# Editing an antibody Fv against a GST N-terminal domain-containing protein

The target was a GST N-terminal domain-containing protein from the Parcubacteria group: MLTLYLQPFCHYCERVLRFISEHELSVHTKDISREASVATELIALGGKRQVPYLIDETAGVSMYESADIIEYLKTHYVH

The starting Fv (heavy chain H: and light chain L:, each numbered sequentially; target residues unprefixed): VH: EVQLLESGPELVRLGASVKVSCKASGYTSEDDVTYWVKQSHGKSLEWIGYILPLSGKASYNQKFKGKATLTVDKSSSTAFMHLNSLTSEDSAVYYCARSLFEGYYSIAMAYWGQGTSVTVSS VL: DIVMTQAAPSVPVTPGESVSISCRSSKSFNRWERDPQLYWFLQRPGQSPQLLIYRVSNRFSGVPDRFSGSGSGTAFTLRISKVEAEDVGVYYCMQKQLRTPTFGGGTKLDVK

Folding the sequences together gives this model.
């Protein structure tokens, strides 16, 4: 299961979302601007108040940085 | 700077329950996470779980699911850990620890309480 | 769960000497985790643990510069230069990756 933490008006988040849409990837999203508790959850998991942040729960892998997220998704989930 | 004061030592019977408190004073933040850690006599540290202050959501080490329940009272800046169905294996010192949020970074377990000794007797 | 191993349960040292304490993780931090959450704590006799190092190499506020951390992949080291008598205690490494923090078994620093 893939989960992406993001927020509105985030250029780097939009880059990731566009890649996900273009490759029809299945990714759950959590918007840190909707509830303060989602932002606190992100910080507890990743250690930074920063988006985008991806978790691949099955692989036990997580990362910040839109470029790294895109490379990871491309390598592991795009055929 | 944050100071964490835990409740005092507990001597409890087999099968009973205990509730440990952890009150924070000094600098605090909405993003600060409270961690709970067990240390059995002469042994290493073992993470029990953490609780997010805003949502009250807790995350647990699988070993402590069903044993420990974490809660928080935001108005008093106090976190709680409830241990149920106590056995001799639950005799230990229990610490709370608090994160420190600086800029965009969270430093886990930056500040620690003094520890609460729980002794389970027959 | 990621297992943290501190192979040496005890390390003898003479005041003024330098010492290194090792910690190994059962799983490598992947290349996308550019800032691994690897911590070092000191527990002095009869006291609570206290934070020394966070994120591999960053000294926490008030920690003397004789303490330094390093490492990558699965191998991490805490170095203490010019050991002082108050450095006695048990040193624990900890990883915090995703949801489950885990501690090493501890290394006791025996100051002669």
């Amino acid at each position: 299961m893939l989960t992406l933490y993001l927020q509105p008006f985030c250029h780097y988040c939009e880059r990731v979302l566009r890649f996900i849409s273009e490759h029809e990837l299945s990714v759950h999203t959590k918007d840190i601007s909707r509830e303060a508790s989602v932002a606190t959850e992100l910080i507890a998991l990743g250690g930074k108040r920063q988006v985008p942040y991806l978790i691949d729960e099955t692989a036990g892998v997580s990362m910040y940085e839109s470029a790294d997220i895109i490379e990871y998704l491309k390598t592991h989930y795009v055929h | 700077e944050v100071q964490l004061l835990e409740s005092g030592p507990e001597l409890v019977r087999l099968g009973a329950s205990v509730k440990v408190s952890c009150k924070a004073s000094g600098y605090t933040s909405e993003d600060d996470v409270t961690y709970w850690v067990k240390q059995s006599h002469g042994k290493s540290l073992e993470w029990i779980g953490y609780i997010l202050p805003l949502s009250g959501k807790a995350s647990y080490n699988q070993k402590f699911k069903g044993k420990a329940t974490l809660t928080v009272d935001k108005s008093s800046s106090t976190a709680f850990m409830h241990l149920n169905s106590l056995t001799s294996e639950d005799s230990a010192v229990y610490y709370c620890a608090r994160s420190l949020f600086e800029g965009y970074y969270s430093i886990a377990m930056a500040y620690w309480g003094q520890g609460t000794s729980v002794t389970v007797s027959s | 769960d990621i297992v943290m191993t501190q192979a040496a349960p005890s390390v003898p040292v003479t005041p003024g000497e330098s010492v290194s304490i090792s910690c190994r993780s059962s799983k490598s931090f992947n290349r996308w985790e550019r800032d691994p959450q690897l911590y070092w704590f000191l527990q002095r006799p009869g006291q609570s643990p206290q934070l020394l190092i966070y994120r591999v190499s960053n000294r926490f506020s008030g920690v003397p510069d004789r303490f330094s951390g390093s490492g990558s992949g699965t191998a991490f080291t805490l170095r203490i230069s010019k050991v002082e008598a108050e450095d006695v205690g048990v040193y624990y490494c900890m990883q915090k990756q995703l949801r489950t923090p885990t501690f090493g078994g501890g290394t006791k620093l025996d100051v002669k």

All structures and binding outcomes here were computed, not measured.

Step 1. Upon L:Trp32→Tyr in CDR-L1, the complex was predicted to form more readily. Tryptophan had rested against the target's Met63, Asp68, Tyr72 and His76, and tyrosine kept this patch while trading His76 for Glu71. A smaller, more polar ring may have better suited a surface mixing hydrophobic and acidic side chains. This variant became the working design.

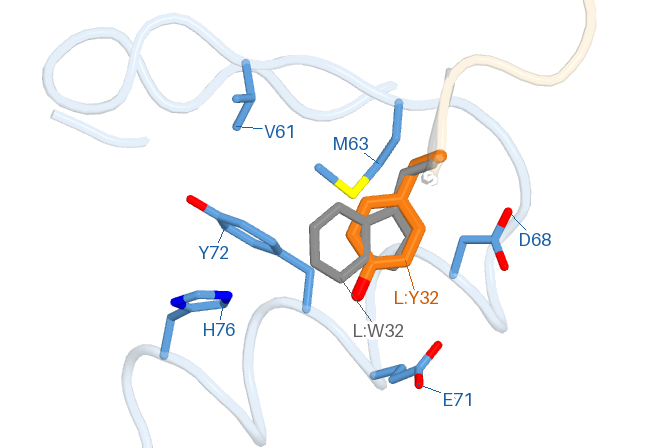
L:Trp32→Tyr, with the old side chain gray, the new one orange, and target residues including Met63, Asp68, Glu71, Tyr72 and His76 blue. The close-ups each come from a single predicted structure, whose polar contacts are dashed; a bond that most other predictions lack is treated as absent in the text.

Step 2. In the H:Val33→Phe variant, the binder's modelled hold was weaker. This CDR-H1 valine had contacted Ala44, whereas phenylalanine spread over Thr40, Ile43 and Ala44 on a target helix. H:Tyr104 gained a backbone hydrogen bond with Arg49, but L:Arg55 lost its bond to the Gly47 backbone. The bulky ring may have disturbed the surrounding fit, and valine stayed.

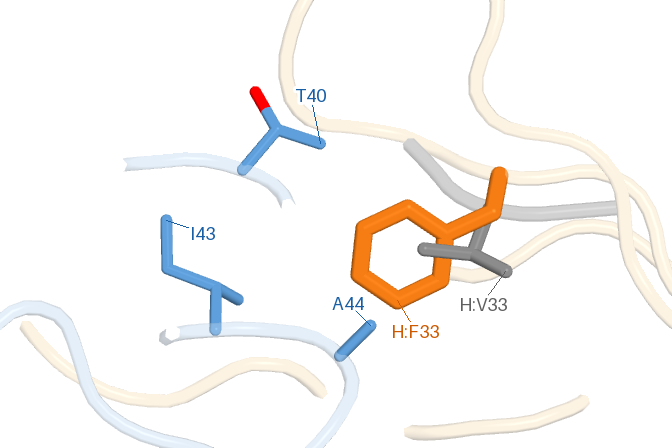
H:Val33→Phe beside target Thr40, Ile43 and Ala44.

Step 3. Predicted affinity with H:Tyr105→Glu in CDR-H3 was compromised. Tyrosine had lain against Lys48 in a target loop, while glutamate only grazed Gly47 and Lys48 and made no salt bridge. A ring can cover the hydrocarbon stem of a lysine, which was apparently worth more here than an opposite charge. The edit was dropped.

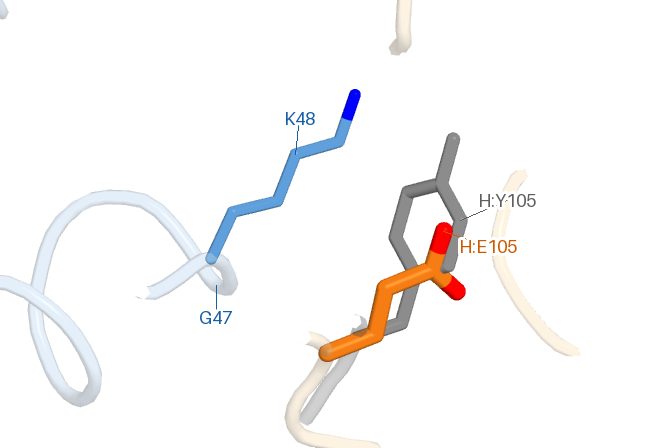
H:Tyr105→Glu beside target Gly47 and Lys48.

Step 4. H:Glu30→Tyr, H:Leu52→Thr and L:Tyr32→Met were modelled together and appeared to impair binding greatly. Previously, H:Glu30 had brushed Thr40, H:Leu52 had covered Thr40 and Glu41, and L:Tyr32 had occupied the patch around Met63. The variant could not be placed reliably on the target, so its contacts offered no explanation and no single edit could be blamed. None was kept.

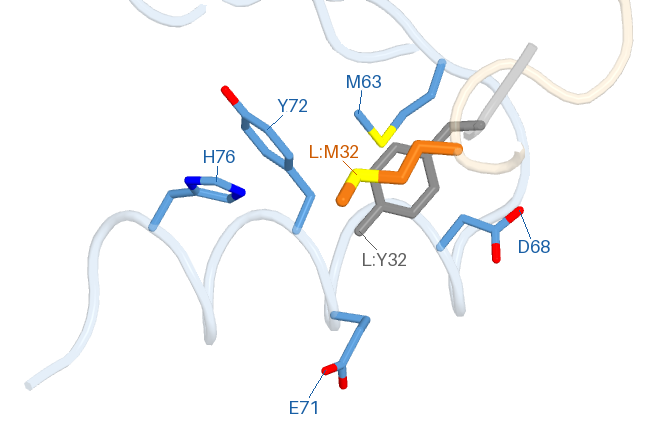
L:Tyr32→Met with target Met63, Asp68, Glu71 and Tyr72.

Step 5. The binder was altered by H:Tyr50→Asn, H:Leu52→Ser and L:Leu98→Phe. Its predicted grip was thereby greatly loosened. The original CDR-H2 residues had met Ala44, Thr40 and Glu41, and the CDR-L3 leucine had sat against Ile55 and Gly60. No dependable binding arrangement emerged. Lost packing on the heavy side or crowding on the light side could have contributed, and the set was discarded.

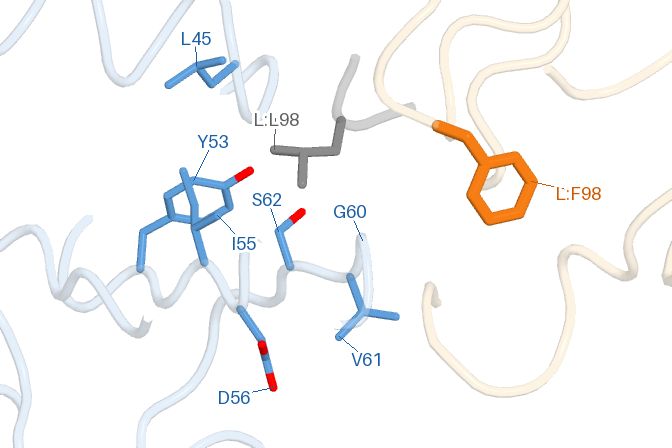
L:Leu98→Phe, laid onto the earlier design's pose, near target Ile55, Gly60, Val61 and Ser62.

Step 6. Upon H:Leu52→His alone, the complex was predicted to form far less readily. Leucine had pressed against Thr40 and Glu41. Histidine kept Thr40 and hydrogen-bonded to it but gave up Glu41, and nearby H:Leu54 lost Ala36. The new polar bond seemingly could not replace a nonpolar fit along the helix, so leucine remained.

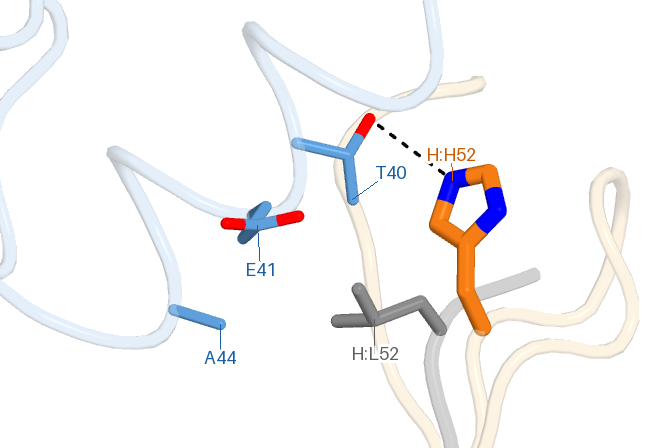
H:Leu52→His with target Thr40, Glu41 and Ala44.

Step 7. In the variant carrying H:Tyr104→Phe, L:Tyr32→Phe and L:Arg34→Pro, the computed hold was much weaker. H:Tyr104 had hydrogen-bonded to Gln50, L:Tyr32 had lain among Met63, Asp68, Glu71 and Tyr72, and L:Arg34 had formed a salt bridge with Asp68. The edits removed both hydroxyls and the charge, but the variant's placement was too uncertain to show which loss mattered. The working design stood.

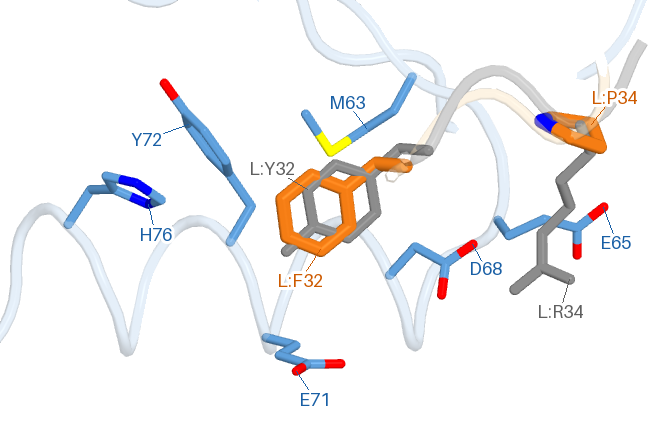
L:Tyr32→Phe and L:Arg34→Pro near target Met63, Glu65, Asp68, Glu71 and Tyr72.

Step 8. Expected affinity with L:Lys96→Glu in CDR-L3 was severely compromised. Lysine had donated a hydrogen bond to the backbone of Ala44, near the end of its helix. Glutamate cannot ordinarily donate that bond, and exposed carbonyls at a helix end tend to favor positive charge. This reason remained an inference, since no trustworthy complex was obtained. Lysine was retained.

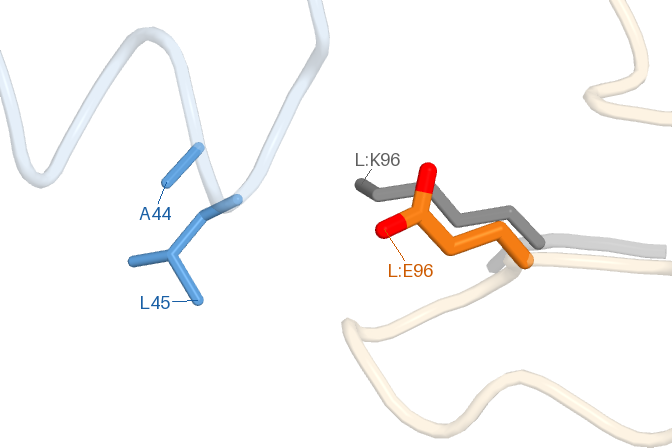
L:Lys96→Glu beside target Ala44 and Leu45.

Step 9. H:Asp31→Pro, H:Ser55→Val and L:Asp35→Tyr, modelled together, appeared to impair binding sharply. Proline touched Thr40 and Ile43 but lacked the aspartate's hydrogen bond to Thr40. Valine made fuller contact with Ser37 than serine had, while tyrosine gave up the L:Asp35 salt bridge to Lys48 and found no steady partner. Backbone bonds elsewhere also shifted. The lost polar contacts may have outweighed the added packing, though no edit was isolated. All were dropped.

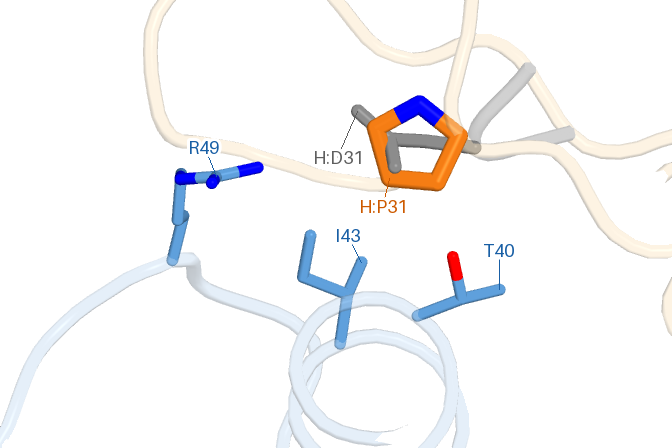
H:Asp31→Pro with target Thr40, Ile43 and Arg49.

Step 10. CDR-H3 was altered by H:Phe101→Leu, H:Glu102→Lys and H:Tyr104→Thr. The binder's predicted grip was thereby tightened. Leucine preserved the contacts with Ile43 and Arg49, and neither glutamate nor lysine engaged the target steadily. Threonine exchanged the hydrogen bond to Gln50 for a backbone-to-backbone bond with Arg49. Smaller side chains may have helped the loop settle, but that bond had also appeared in poorer variants, and credit could not be divided. All three edits entered the working design.

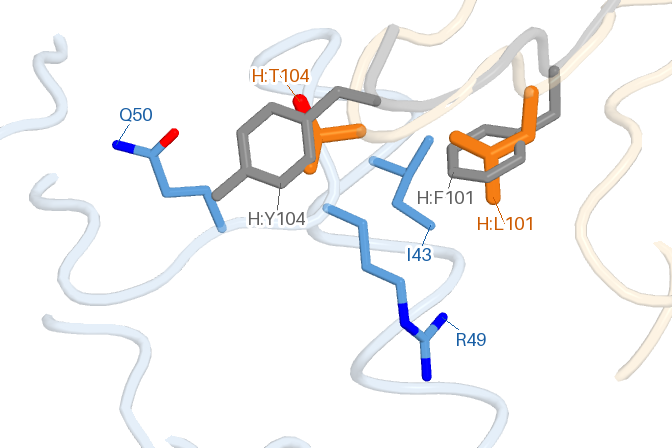
H:Tyr104→Thr and H:Phe101→Leu with target Ile43, Arg49 and Gln50.

Step 11. Upon H:Tyr105→Glu in this revised loop, the complex was predicted to form less readily. The ring's packing against Lys48 again gave way to glancing contact with Gly47 and Lys48, and H:Lys57 lost its salt bridge to Glu41. The new neighbors had apparently not made the ring dispensable, and tyrosine stayed.

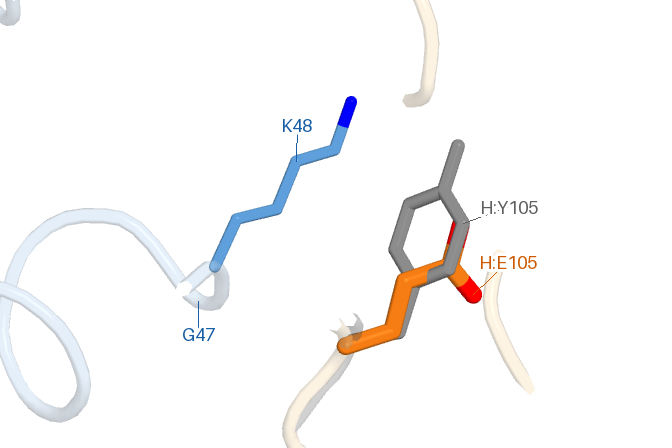
H:Tyr105→Glu near target Gly47 and Lys48.

Step 12. In the H:Tyr50→Arg variant, the modelled hold was essentially unchanged. The CDR-H2 tyrosine had leaned on Ala44, whereas arginine only skimmed Ala44 and Leu45. Elsewhere, L:Arg99 gained a hydrogen bond to the Glu57 backbone, perhaps offsetting the lighter packing. The edit was not carried forward.

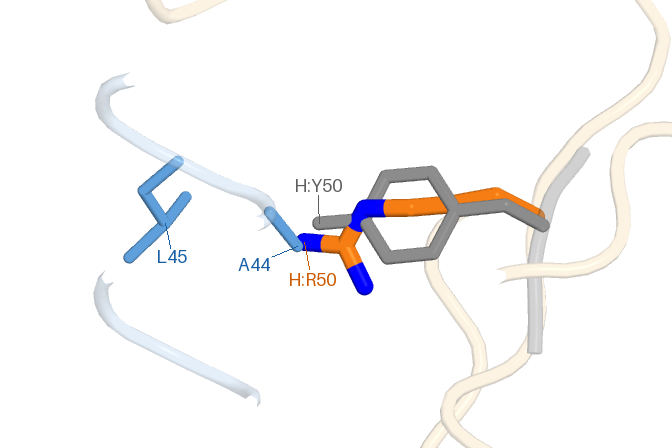
H:Tyr50→Arg beside target Ala44 and Leu45.

Step 13. Computed affinity with L:Asn30→Tyr in CDR-L1 was compromised. Asparagine had scarcely reached Val61 and Ser62 on a target strand. Tyrosine settled against Val61, but the bond from L:Arg55 to the Gly47 backbone disappeared. As in step 2, added bulk may have improved local packing at the expense of the wider fit. Asparagine remained.

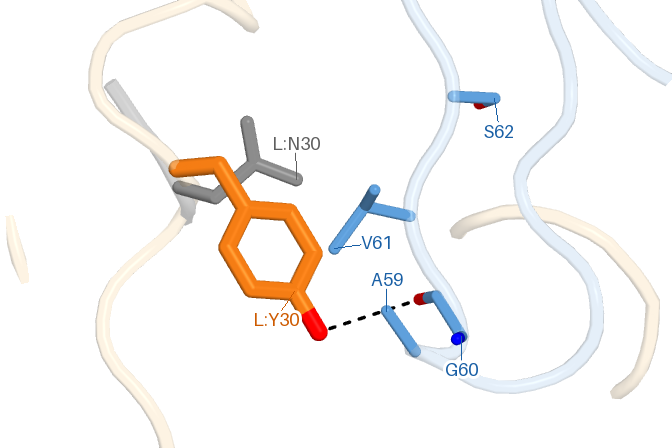
L:Asn30→Tyr with target Ala59, Gly60, Val61 and Ser62.

Step 14. H:Val33→Ala was modelled and appeared to enhance binding. By now valine made only faint contact with Ala44, and alanine had no lasting target contact, so direct contacts did not explain the gain. Together with the phenylalanine result, it suggested that a small side chain left neighboring residues room to fit the helix. The edit joined the working design.

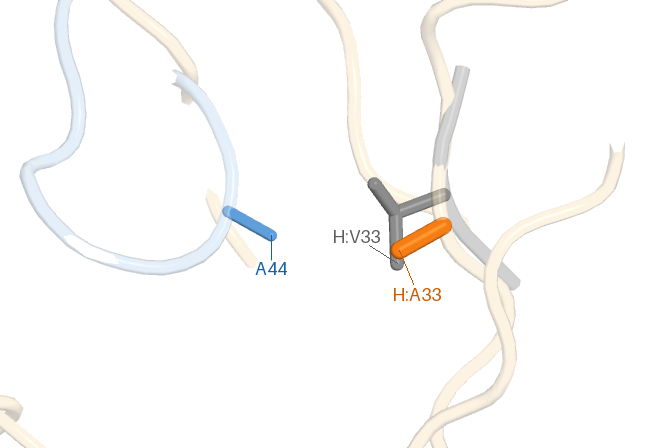
H:Val33→Ala near target Ala44.

Step 15. The binder was again altered by H:Tyr105→Glu. Its predicted grip was thereby loosened. Glutamate merely brushed Gly47 and Lys48 where tyrosine had covered the lysine, and H:Asp31 lost its packing against Ile43. The same outcome in three backgrounds pointed to a local preference for tyrosine over glutamate, and the edit was dropped.

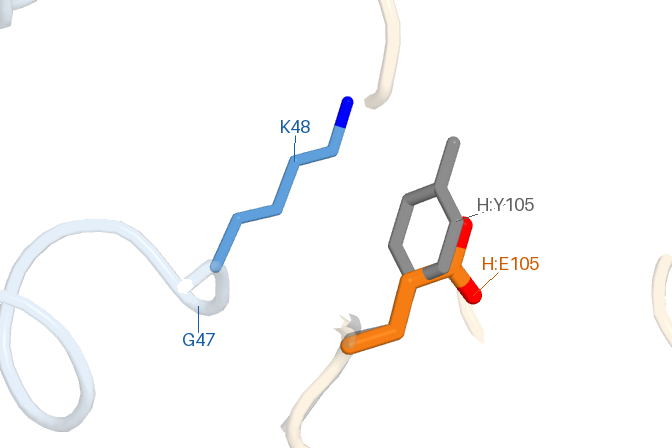
H:Tyr105→Glu with target Gly47 and Lys48.

The best design came from step 14 and carried L:Trp32→Tyr, H:Val33→Ala, H:Phe101→Leu, H:Glu102→Lys and H:Tyr104→Thr. It was predicted to bind far better than the start, with moderate confidence in its modelled interface.

Its sequence was: VH: EVQLLESGPELVRLGASVKVSCKASGYTSEDDATYWVKQSHGKSLEWIGYILPLSGKASYNQKFKGKATLTVDKSSSTAFMHLNSLTSEDSAVYYCARSLLKGTYSIAMAYWGQGTSVTVSS VL: DIVMTQAAPSVPVTPGESVSISCRSSKSFNRYERDPQLYWFLQRPGQSPQLLIYRVSNRFSGVPDRFSGSGSGTAFTLRISKVEAEDVGVYYCMQKQLRTPTFGGGTKLDVK

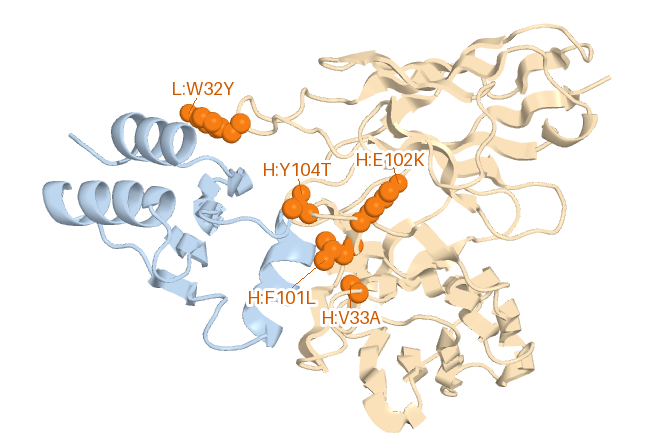
The whole final complex, with the target pale blue, the binder pale orange and side chains that differ from the start as orange spheres.

Along the target helix from Ala36 to Ala44, the predictions favored nonpolar packing by H:Leu52, a small side chain at H:33, and a positively charged donor, L:Lys96, for the Ala44 backbone. The best model also paired H:Asp31 with Thr40 and Arg49, H:Lys57 with Glu41, and H:Leu101 with Ile43. At the adjoining loop, the favored arrangement placed the ring of H:Tyr105 and the charge of L:Asp35 against Lys48, with backbone bonds from H:Thr104 to Arg49 and from H:Ser106 to Gly47.

Around Met63 and Tyr72, the predictions preferred tyrosine to tryptophan at L:32. Nearby, L:Arg31, L:Arg34 and L:Arg99 met the acidic Glu71, Asp68 and Glu57, respectively, and L:Leu98 covered Ile55, although these were never tested singly. The predictions argued against bulky rings at H:33 and L:30, histidine at H:52, and glutamate at H:105 or L:96.